The surface this binder covered on its target, a YrhA family protein from Bacillales, had two parts: a run of strands at the N-terminus, offering backbone hydrogen bonds and hydrophobic side chains, and one face of the C-terminal helix. Every structure and binding outcome described here was computed, and none was measured.

Target sequence: MFVQVIDITSVNAIEFNGIYLYGIDPDDNYLDIIENNEIWHEVEENKKYLFLGDGNISWYVWDSEIDEFQVLDKPSGEVMETFESCNTMLIEALQTAIN

Starting minibinder, 84 residues: QIVTGPPILELLLNQRKKGATKTAKFFKGKDDTITLTITKKKDGTIIIKGTETTKDKTETFTYTVPKDEIVILRVNFNLVLKLN

Co-folded model of the target and the binder:
């Protein structure tokens, strides 16, 4: 079995096929987790969330009230999928972008 | 206090459908960006072209992966949220 591994280290933010995963103090503000959450939190219903990413049809969040990672539908805000782990949520998001 | 998952994301590039090239950008820090283009050709070959751009230089690399080989993109994603 032949396996090639491509390693990319020290990644702060990611943009992939219409999915944006926020980072801390990146070069571009549109990828900054603090700046984006300040914008999202202008809507009161969103203040319970930490927004971790923004996709074509989904938001990727942590629900601070119930300690749960969630994929939310755009624009309804309906919870489409839940995860106990941030890592699992982000892998599914990016794998979908690859496919 | 914000909880995150592990910082390493492993992505299976073999699941890429044949067709158009897809582009990923990885931001590593001040003036350090990697752009990958991923193309799965009709014969199943995967071509991955990368460009790393820093303040002073640009470097390129290419991986050609036969259809019967597995290719994994492993990303160390530094979304660090403090735990107590």
């Amino acid at each position: 079995m032949f396996v090639q591994v491509i390693d990319i280290t020290s990644v702060n933010a990611i943009e992939f096929n219409g999915i944006y995963l926020y980072g801390i103090d990146p070069d571009d503000n549109y990828l900054d987790i603090i700046e984006n959450n300040e914008i999202w939190h202008e809507v009161e219903e969103n203040k319970k969330y930490l927004f971790l990413g923004d996709g074509n049809i989904s938001w990727y969040v942590w629900d601070s009230e119930i300690d749960e990672f969630q994929v939310l539908d755009k624009p309804s805000g309906e919870v489409m999928e839940t995860f106990e782990s941030c890592n699992t949520m982000l892998i599914e998001a990016l794998q979908t972008a690859i496919n | 206090q914000i909880v995150t998952g592990p910082p390493i994301l492993e992505l299976l590039l073999n699941q890429r459908k044949k067709g158009a090239t897809k582009t990923a950008k990885f931001f590593k820090g001040k003036d350090d960006t990697i752009t990958l283009t991923i193309t799965k050709k009709k014969d199943g070959t995967i071509i991955i072209k990368g460009t790393e751009t820093t303040k002073d230089k640009t470097e390129t690399f290419t991986y050609t992966v036969p259809k019967d080989e597995i290719v994994i993109l492993r990303v160390n994603f530094n979304l660090v949220l403090k735990l107590n």

The binder's second and sixth strands paired with the target's strands, while its first strand lay against the helix. Each round made two substitutions in the binder and was compared with the baseline, the best design up to that point.

Round 1 combined L12K and F26W. L12 had hydrogen-bonded through its backbone to target Q95, and F26 had rested against target I8, V11 and I14. Computed binding went down sharply, and the complex could not be modelled reliably. Tryptophan may have been too bulky for that hydrophobic cluster, though the lysine could also have been responsible.

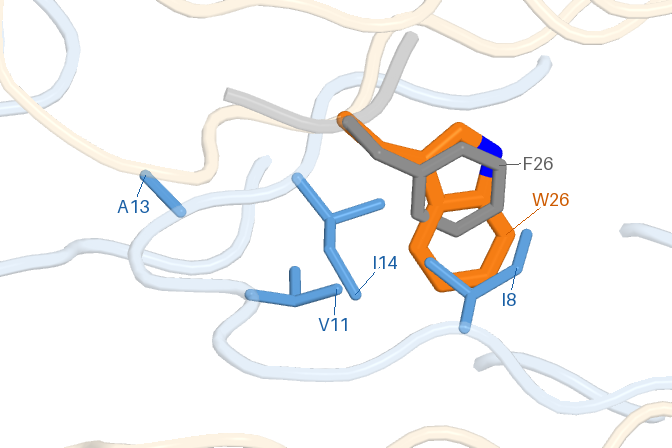
F26W beside target I8, V11, A13 and I14, with the old side chain gray, the new one orange and target residues blue. Dashes in these pictures mark polar contacts in a single prediction; a bond that most other predictions lack is treated as absent in the text.

Round 2 tried K17R, at a loop residue that grazed target N99, and I72L, where the backbone paired with target Q4 and I6. Computed binding was essentially unchanged. R17 made no lasting contact, while L72 kept the pairing, as one would expect of bonds made by the main chain.

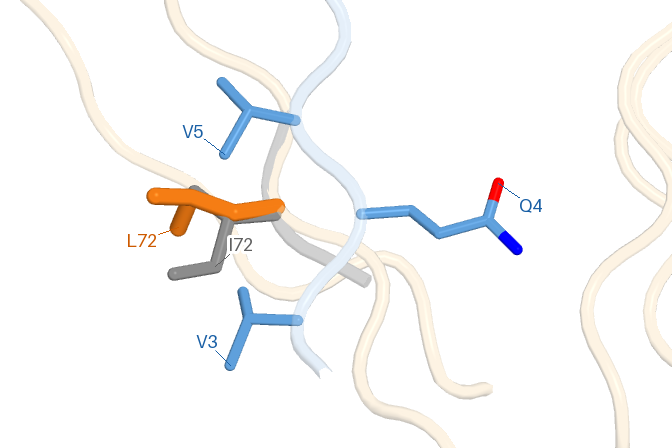
I72L with target V3, Q4 and V5.

T64V and V65P came in round 3, both at fifth-strand positions that only brushed target Q4. The pair was predicted to impair binding. Binder Y63 and P66 gained contacts with Q4, but binder I34 lost target I8 and binder V71 lost target I6. Proline lacks a backbone NH and may have distorted the strand.

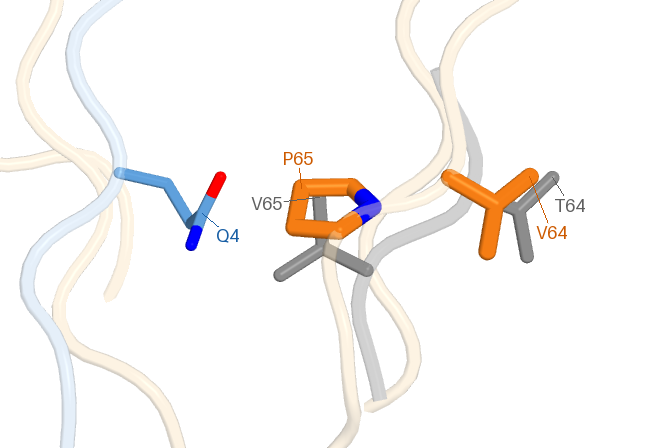
T64V and V65P near target Q4.

Round 4 introduced V71K and L73I in the sixth strand. Both original residues had leaned on target I6, and L73 also on target I8. The predicted result was a severely destabilized complex, with no dependable binding mode. A charge beside a hydrophobic patch was the likelier culprit, although isoleucine's branching might also have fitted poorly.

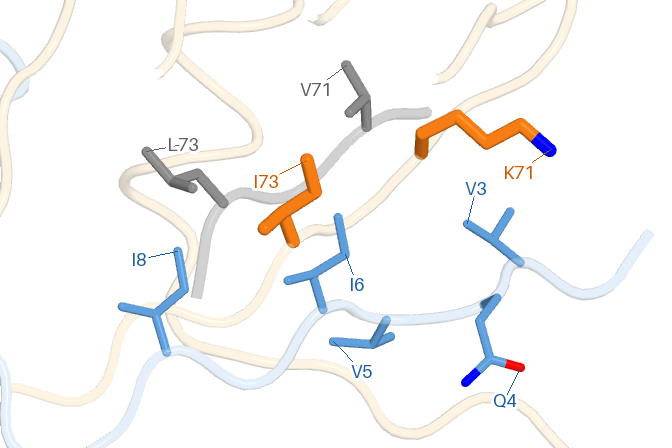
V71K and L73I along target V3, Q4, V5, I6 and I8.

In round 5, K25S changed a residue whose backbone paired with target E15, and I34K one that touched target I8. Computed binding went down. Both contacts survived, but binder K28 and N76 lost their interactions with the target's T9–S10 loop. Lysine was plausibly a poorer neighbor for I8 than isoleucine had been.

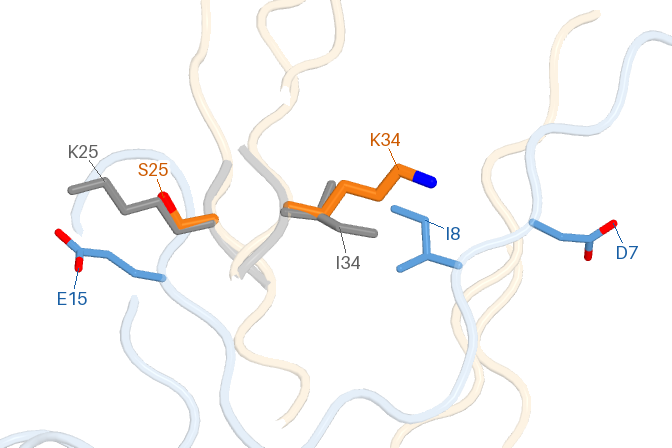
K25S and I34K with target D7, I8 and E15.

Round 6 paired K25A, at that same partner of target E15, with R74I. R74 had touched target V5, bonded to the backbone of I6 and I8, and formed a salt bridge with D7. These substitutions were predicted to impair binding heavily, and the binder's placement became uncertain. Isoleucine could not supply the salt bridge, which offered one explanation.

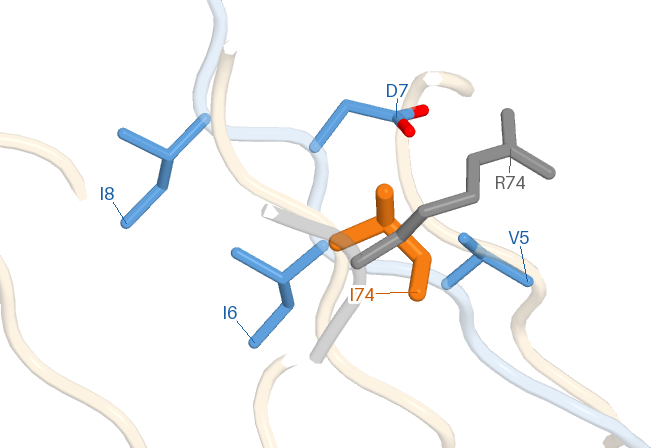
R74I overlaid on the baseline pose, with target V5, I6, D7 and I8.

Round 7 altered two loops with L13F and P66V. L13 had sat against target I98, while P66 just reached target Q4. Computed binding fell steeply, leaving no trustworthy pose. The spot beside I98 may have suited leucine's shape specifically, or the binder's fold may have relied on the rigid proline.

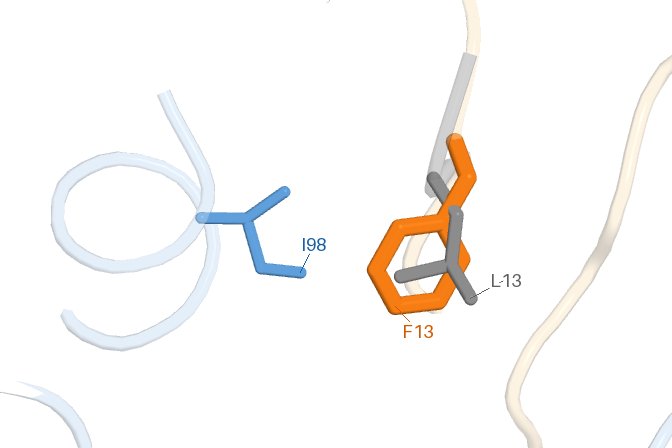
L13F next to target I98.

F27M and K28N made up round 8. F27 had paired with the backbone of target N12 and A13 and touched A13 and L31. K28 had bonded to the backbone of target T9 and lain against S10. The complex was predicted to be strongly destabilized, and no clear arrangement emerged. Losing both a flat ring and lysine's long reach may have loosened this strand.

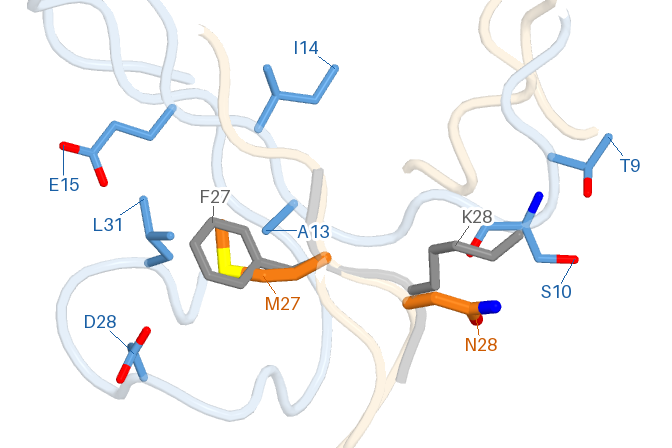
F27M and K28N among target T9, S10, A13, I14, E15, D28 and L31.

Round 9 combined E10Q, in marginal contact with target I91, and F27L, at the ring over target A13 and L31. Computed binding went down. L27 kept the original contacts and added target D27 and D28, but binder N76 and N78 lost interactions with target S10. Together with round 8, this suggested a preference for phenylalanine, though neither replacement was tested alone.

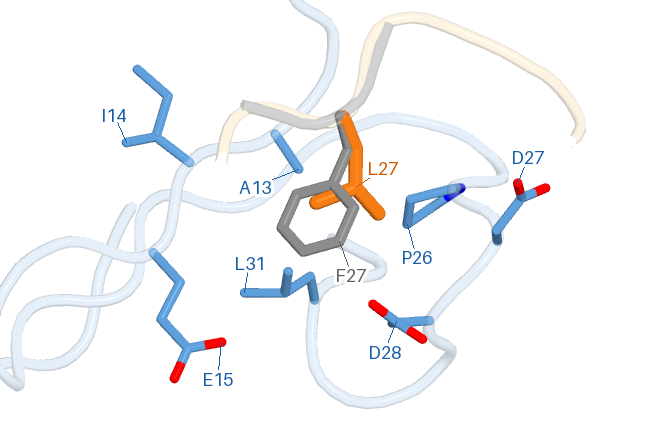
F27L with target A13, I14, E15, D27, D28 and L31.

Round 10 brought L36F and V75A, at residues touching target I8 and V11 respectively. Together they were predicted to impair binding badly. F36 reached target I6 as well as I8, but A75 scarcely met I8 or V11, and binder I34 lost I8. Alanine probably left a gap that the nearby ring could not fill.

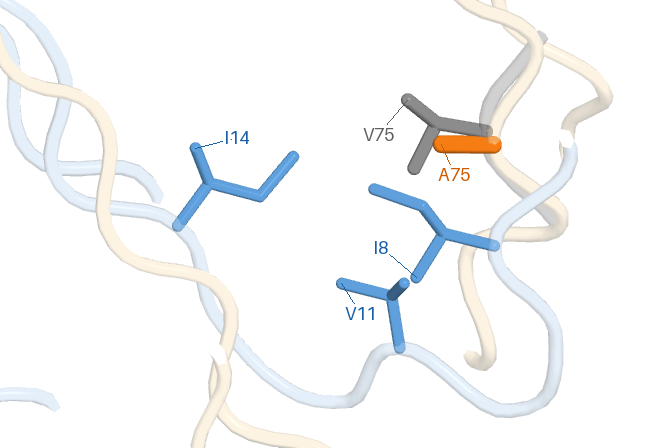
V75A facing target I8, V11 and I14.

Round 11 used L13Q and R74A, replacing the leucine against target I98 and the arginine bridging to target D7. Computed binding dropped a long way, with no credible docking. As in rounds 6 and 7, losing either the salt bridge or the leucine's fit could have accounted for it.

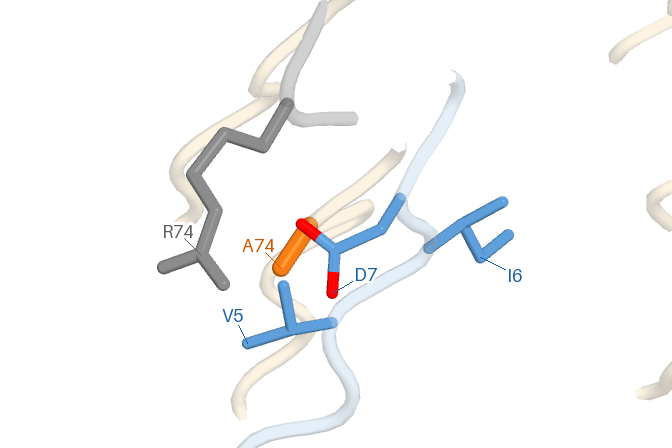
R74A overlaid on the baseline pose, with target V5, I6 and D7.

Round 12 tested K30D and N78K. K30 had skimmed target D27, while N78 touched target S10 and paired with the backbone of V11. No real change in binding was predicted. K78 kept both interactions, and D30 gained a backbone hydrogen bond to D27. Reliance on the main chain may explain why the charge changes were tolerated.

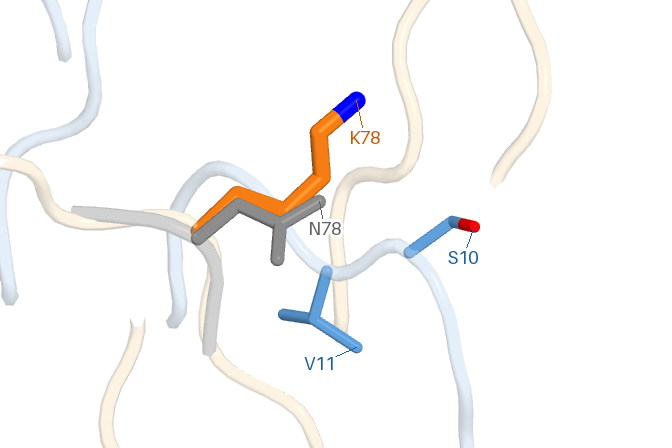
N78K beside target S10 and V11.

L9W and F26I followed in round 13. L9 had nestled against N87, L90 and I91 of the target helix, and F26 against target I8, V11 and I14. The pair was predicted to destabilize the complex greatly, and its geometry was unresolved. Tryptophan may have crowded the helix, or isoleucine, like the tryptophan of round 1, may have mismatched a space shaped for phenylalanine.

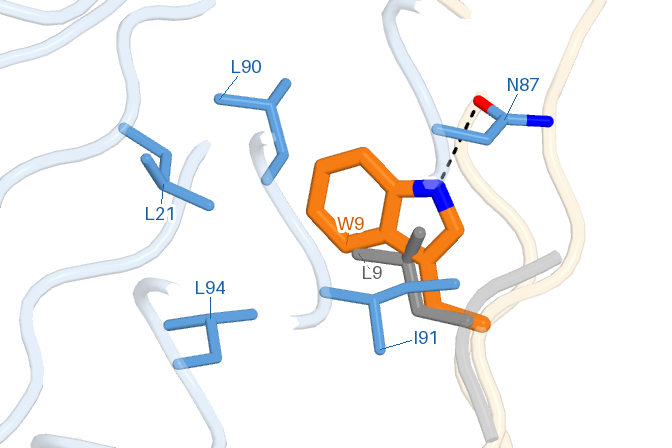
L9W with target L21, N87, L90, I91 and L94.

Round 14 made G29A, at the fringe of target D27, and L36M, against target I8. Computed binding held about level. A29 stayed peripheral and M36 still touched I8, so a flexible hydrophobic chain seemed an adequate stand-in for leucine.

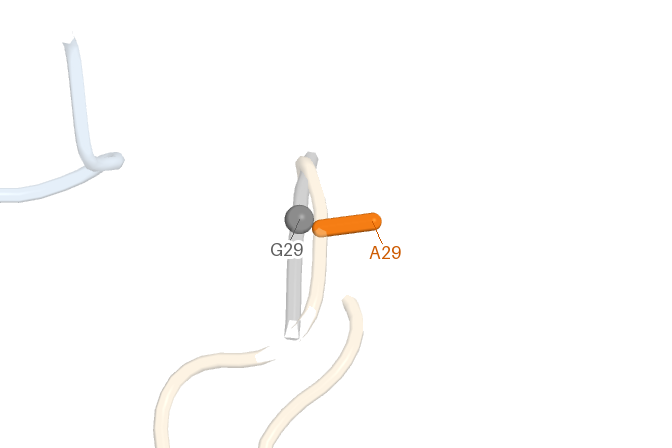
G29A, with no target residue close enough to be drawn.

Round 15 combined N76V and L79P. N76 had bonded to the backbone of target I8, S10 and V11 and touched T9, while L79 only grazed target Y22, I33 and L52. Computed binding went up, and this design became the baseline. V76 kept the asparagine's contacts, and P79 settled against target I24. Proline may have stiffened the loop in a useful position, though valine's preference for strands could also have helped.

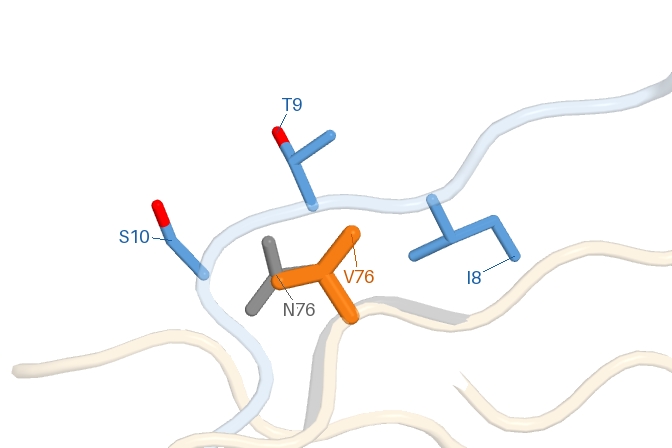
N76V alongside target I8, T9 and S10.

Round 16 added P7L and F77Y. P7 had made no consistent target contact, whereas F77 lay among target V11, N12, A13, I14, L21 and L90. The pair was predicted to improve binding and was carried forward. L7 reached target C86 and N87. Y77 kept all those neighbors except A13 and hydrogen-bonded to the backbone of target Y22, while binder P79 gained backbone pairing with target I24. Added helix coverage and a hydroxyl with a bonding partner were both plausible contributors.

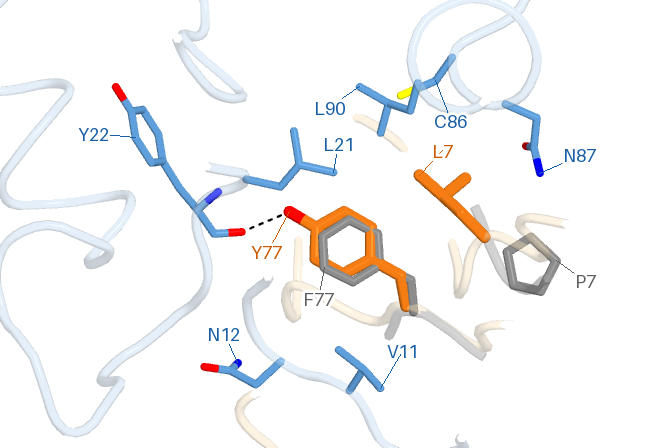
P7L and F77Y with target V11, N12, L21, Y22, C86, N87 and L90.

Round 17 tried Q15A and I70G. Q15 by then only brushed target Q95 and N99, while I70 touched target M1 and V3 and paired with the backbone of F2 and Q4. Computed binding stayed about the same, so the baseline stood. A15 still grazed N99, G70 kept the pairing, and binder I72 picked up target V3, perhaps compensating for the missing side chain.

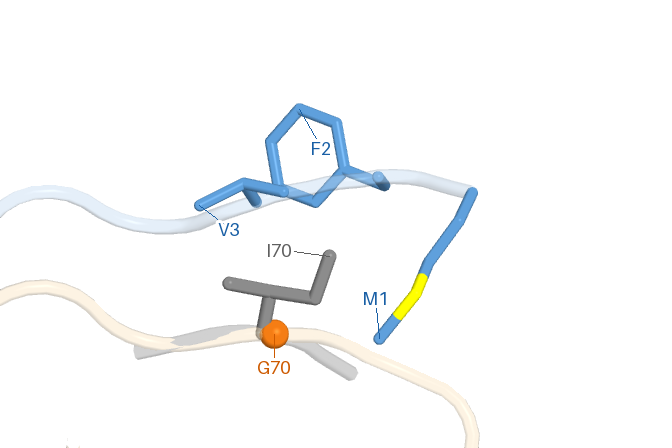
I70G near target M1, F2 and V3.

Round 18 combined R16I with V76N, which restored the original asparagine. R16 had touched target I98 and bonded to its backbone, and V76 had paired with target I8 and V11 and touched T9. This was predicted to stabilize the complex, and both substitutions were kept. I16 retained the contact with I98 without the hydrogen bond, and N76 matched the valine's contacts. Binder K22 also reached I98, and binder T23 gained backbone pairing with target N17. A more hydrophobic setting for I98 may have helped, and the reversion suggested that valine had not been essential.

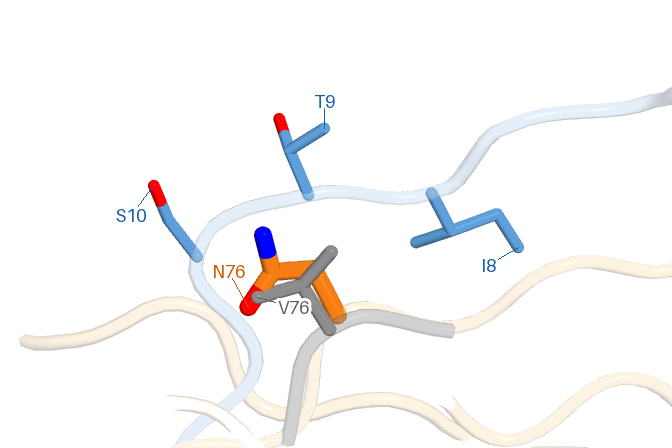
V76N alongside target I8, T9 and S10.

That design was the best overall, with a confidently modelled interface and far better computed binding than the start. Its net substitutions were P7L, R16I, F77Y and L79P.

Final sequence: QIVTGPLILELLLNQIKKGATKTAKFFKGKDDTITLTITKKKDGTIIIKGTETTKDKTETFTYTVPKDEIVILRVNYNPVLKLN

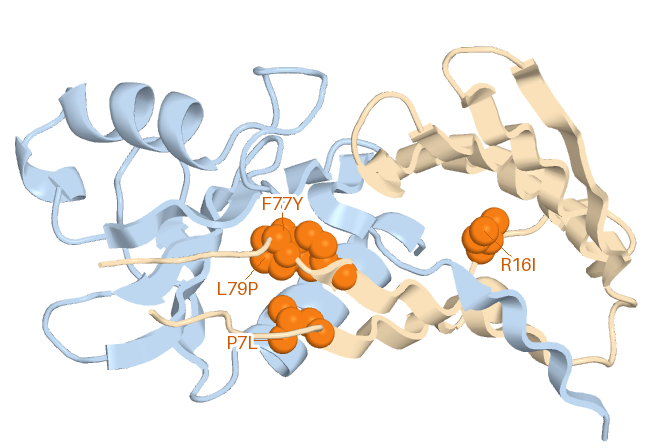
The whole final complex, with the target pale blue, the binder pale orange and side chains that differ from the start as orange spheres.

Since substitutions always came in pairs, preferences at single positions remained inferences. The predictions favored a binder that paired its backbone with target F2 through V11 on one strand and N12 through N17 on another. They favored well-fitted hydrophobic side chains over target I6, I8, V11 and I14, supplied by binder F26, V71, L73, V75 and leucine or methionine at 36. Binder F27 suited target A13 and L31, and binder R74 complemented target D7. Tyrosine at binder position 77 and proline at 79 extended the interface to target Y22 and I24. Along the helix, the favored binder residues were aliphatic, at 7, 9, 11, 13 and 16, covering target N87 through I98.

Binder positions 70, 72 and 78, which bonded through the backbone, tolerated the changes tried. The predictions argued against lysine beside target I6 or I8, tryptophan at binder positions 9 or 26, proline at 65, shrinking V75, replacing L13, F26 or F27, and giving up the salt bridge to target D7.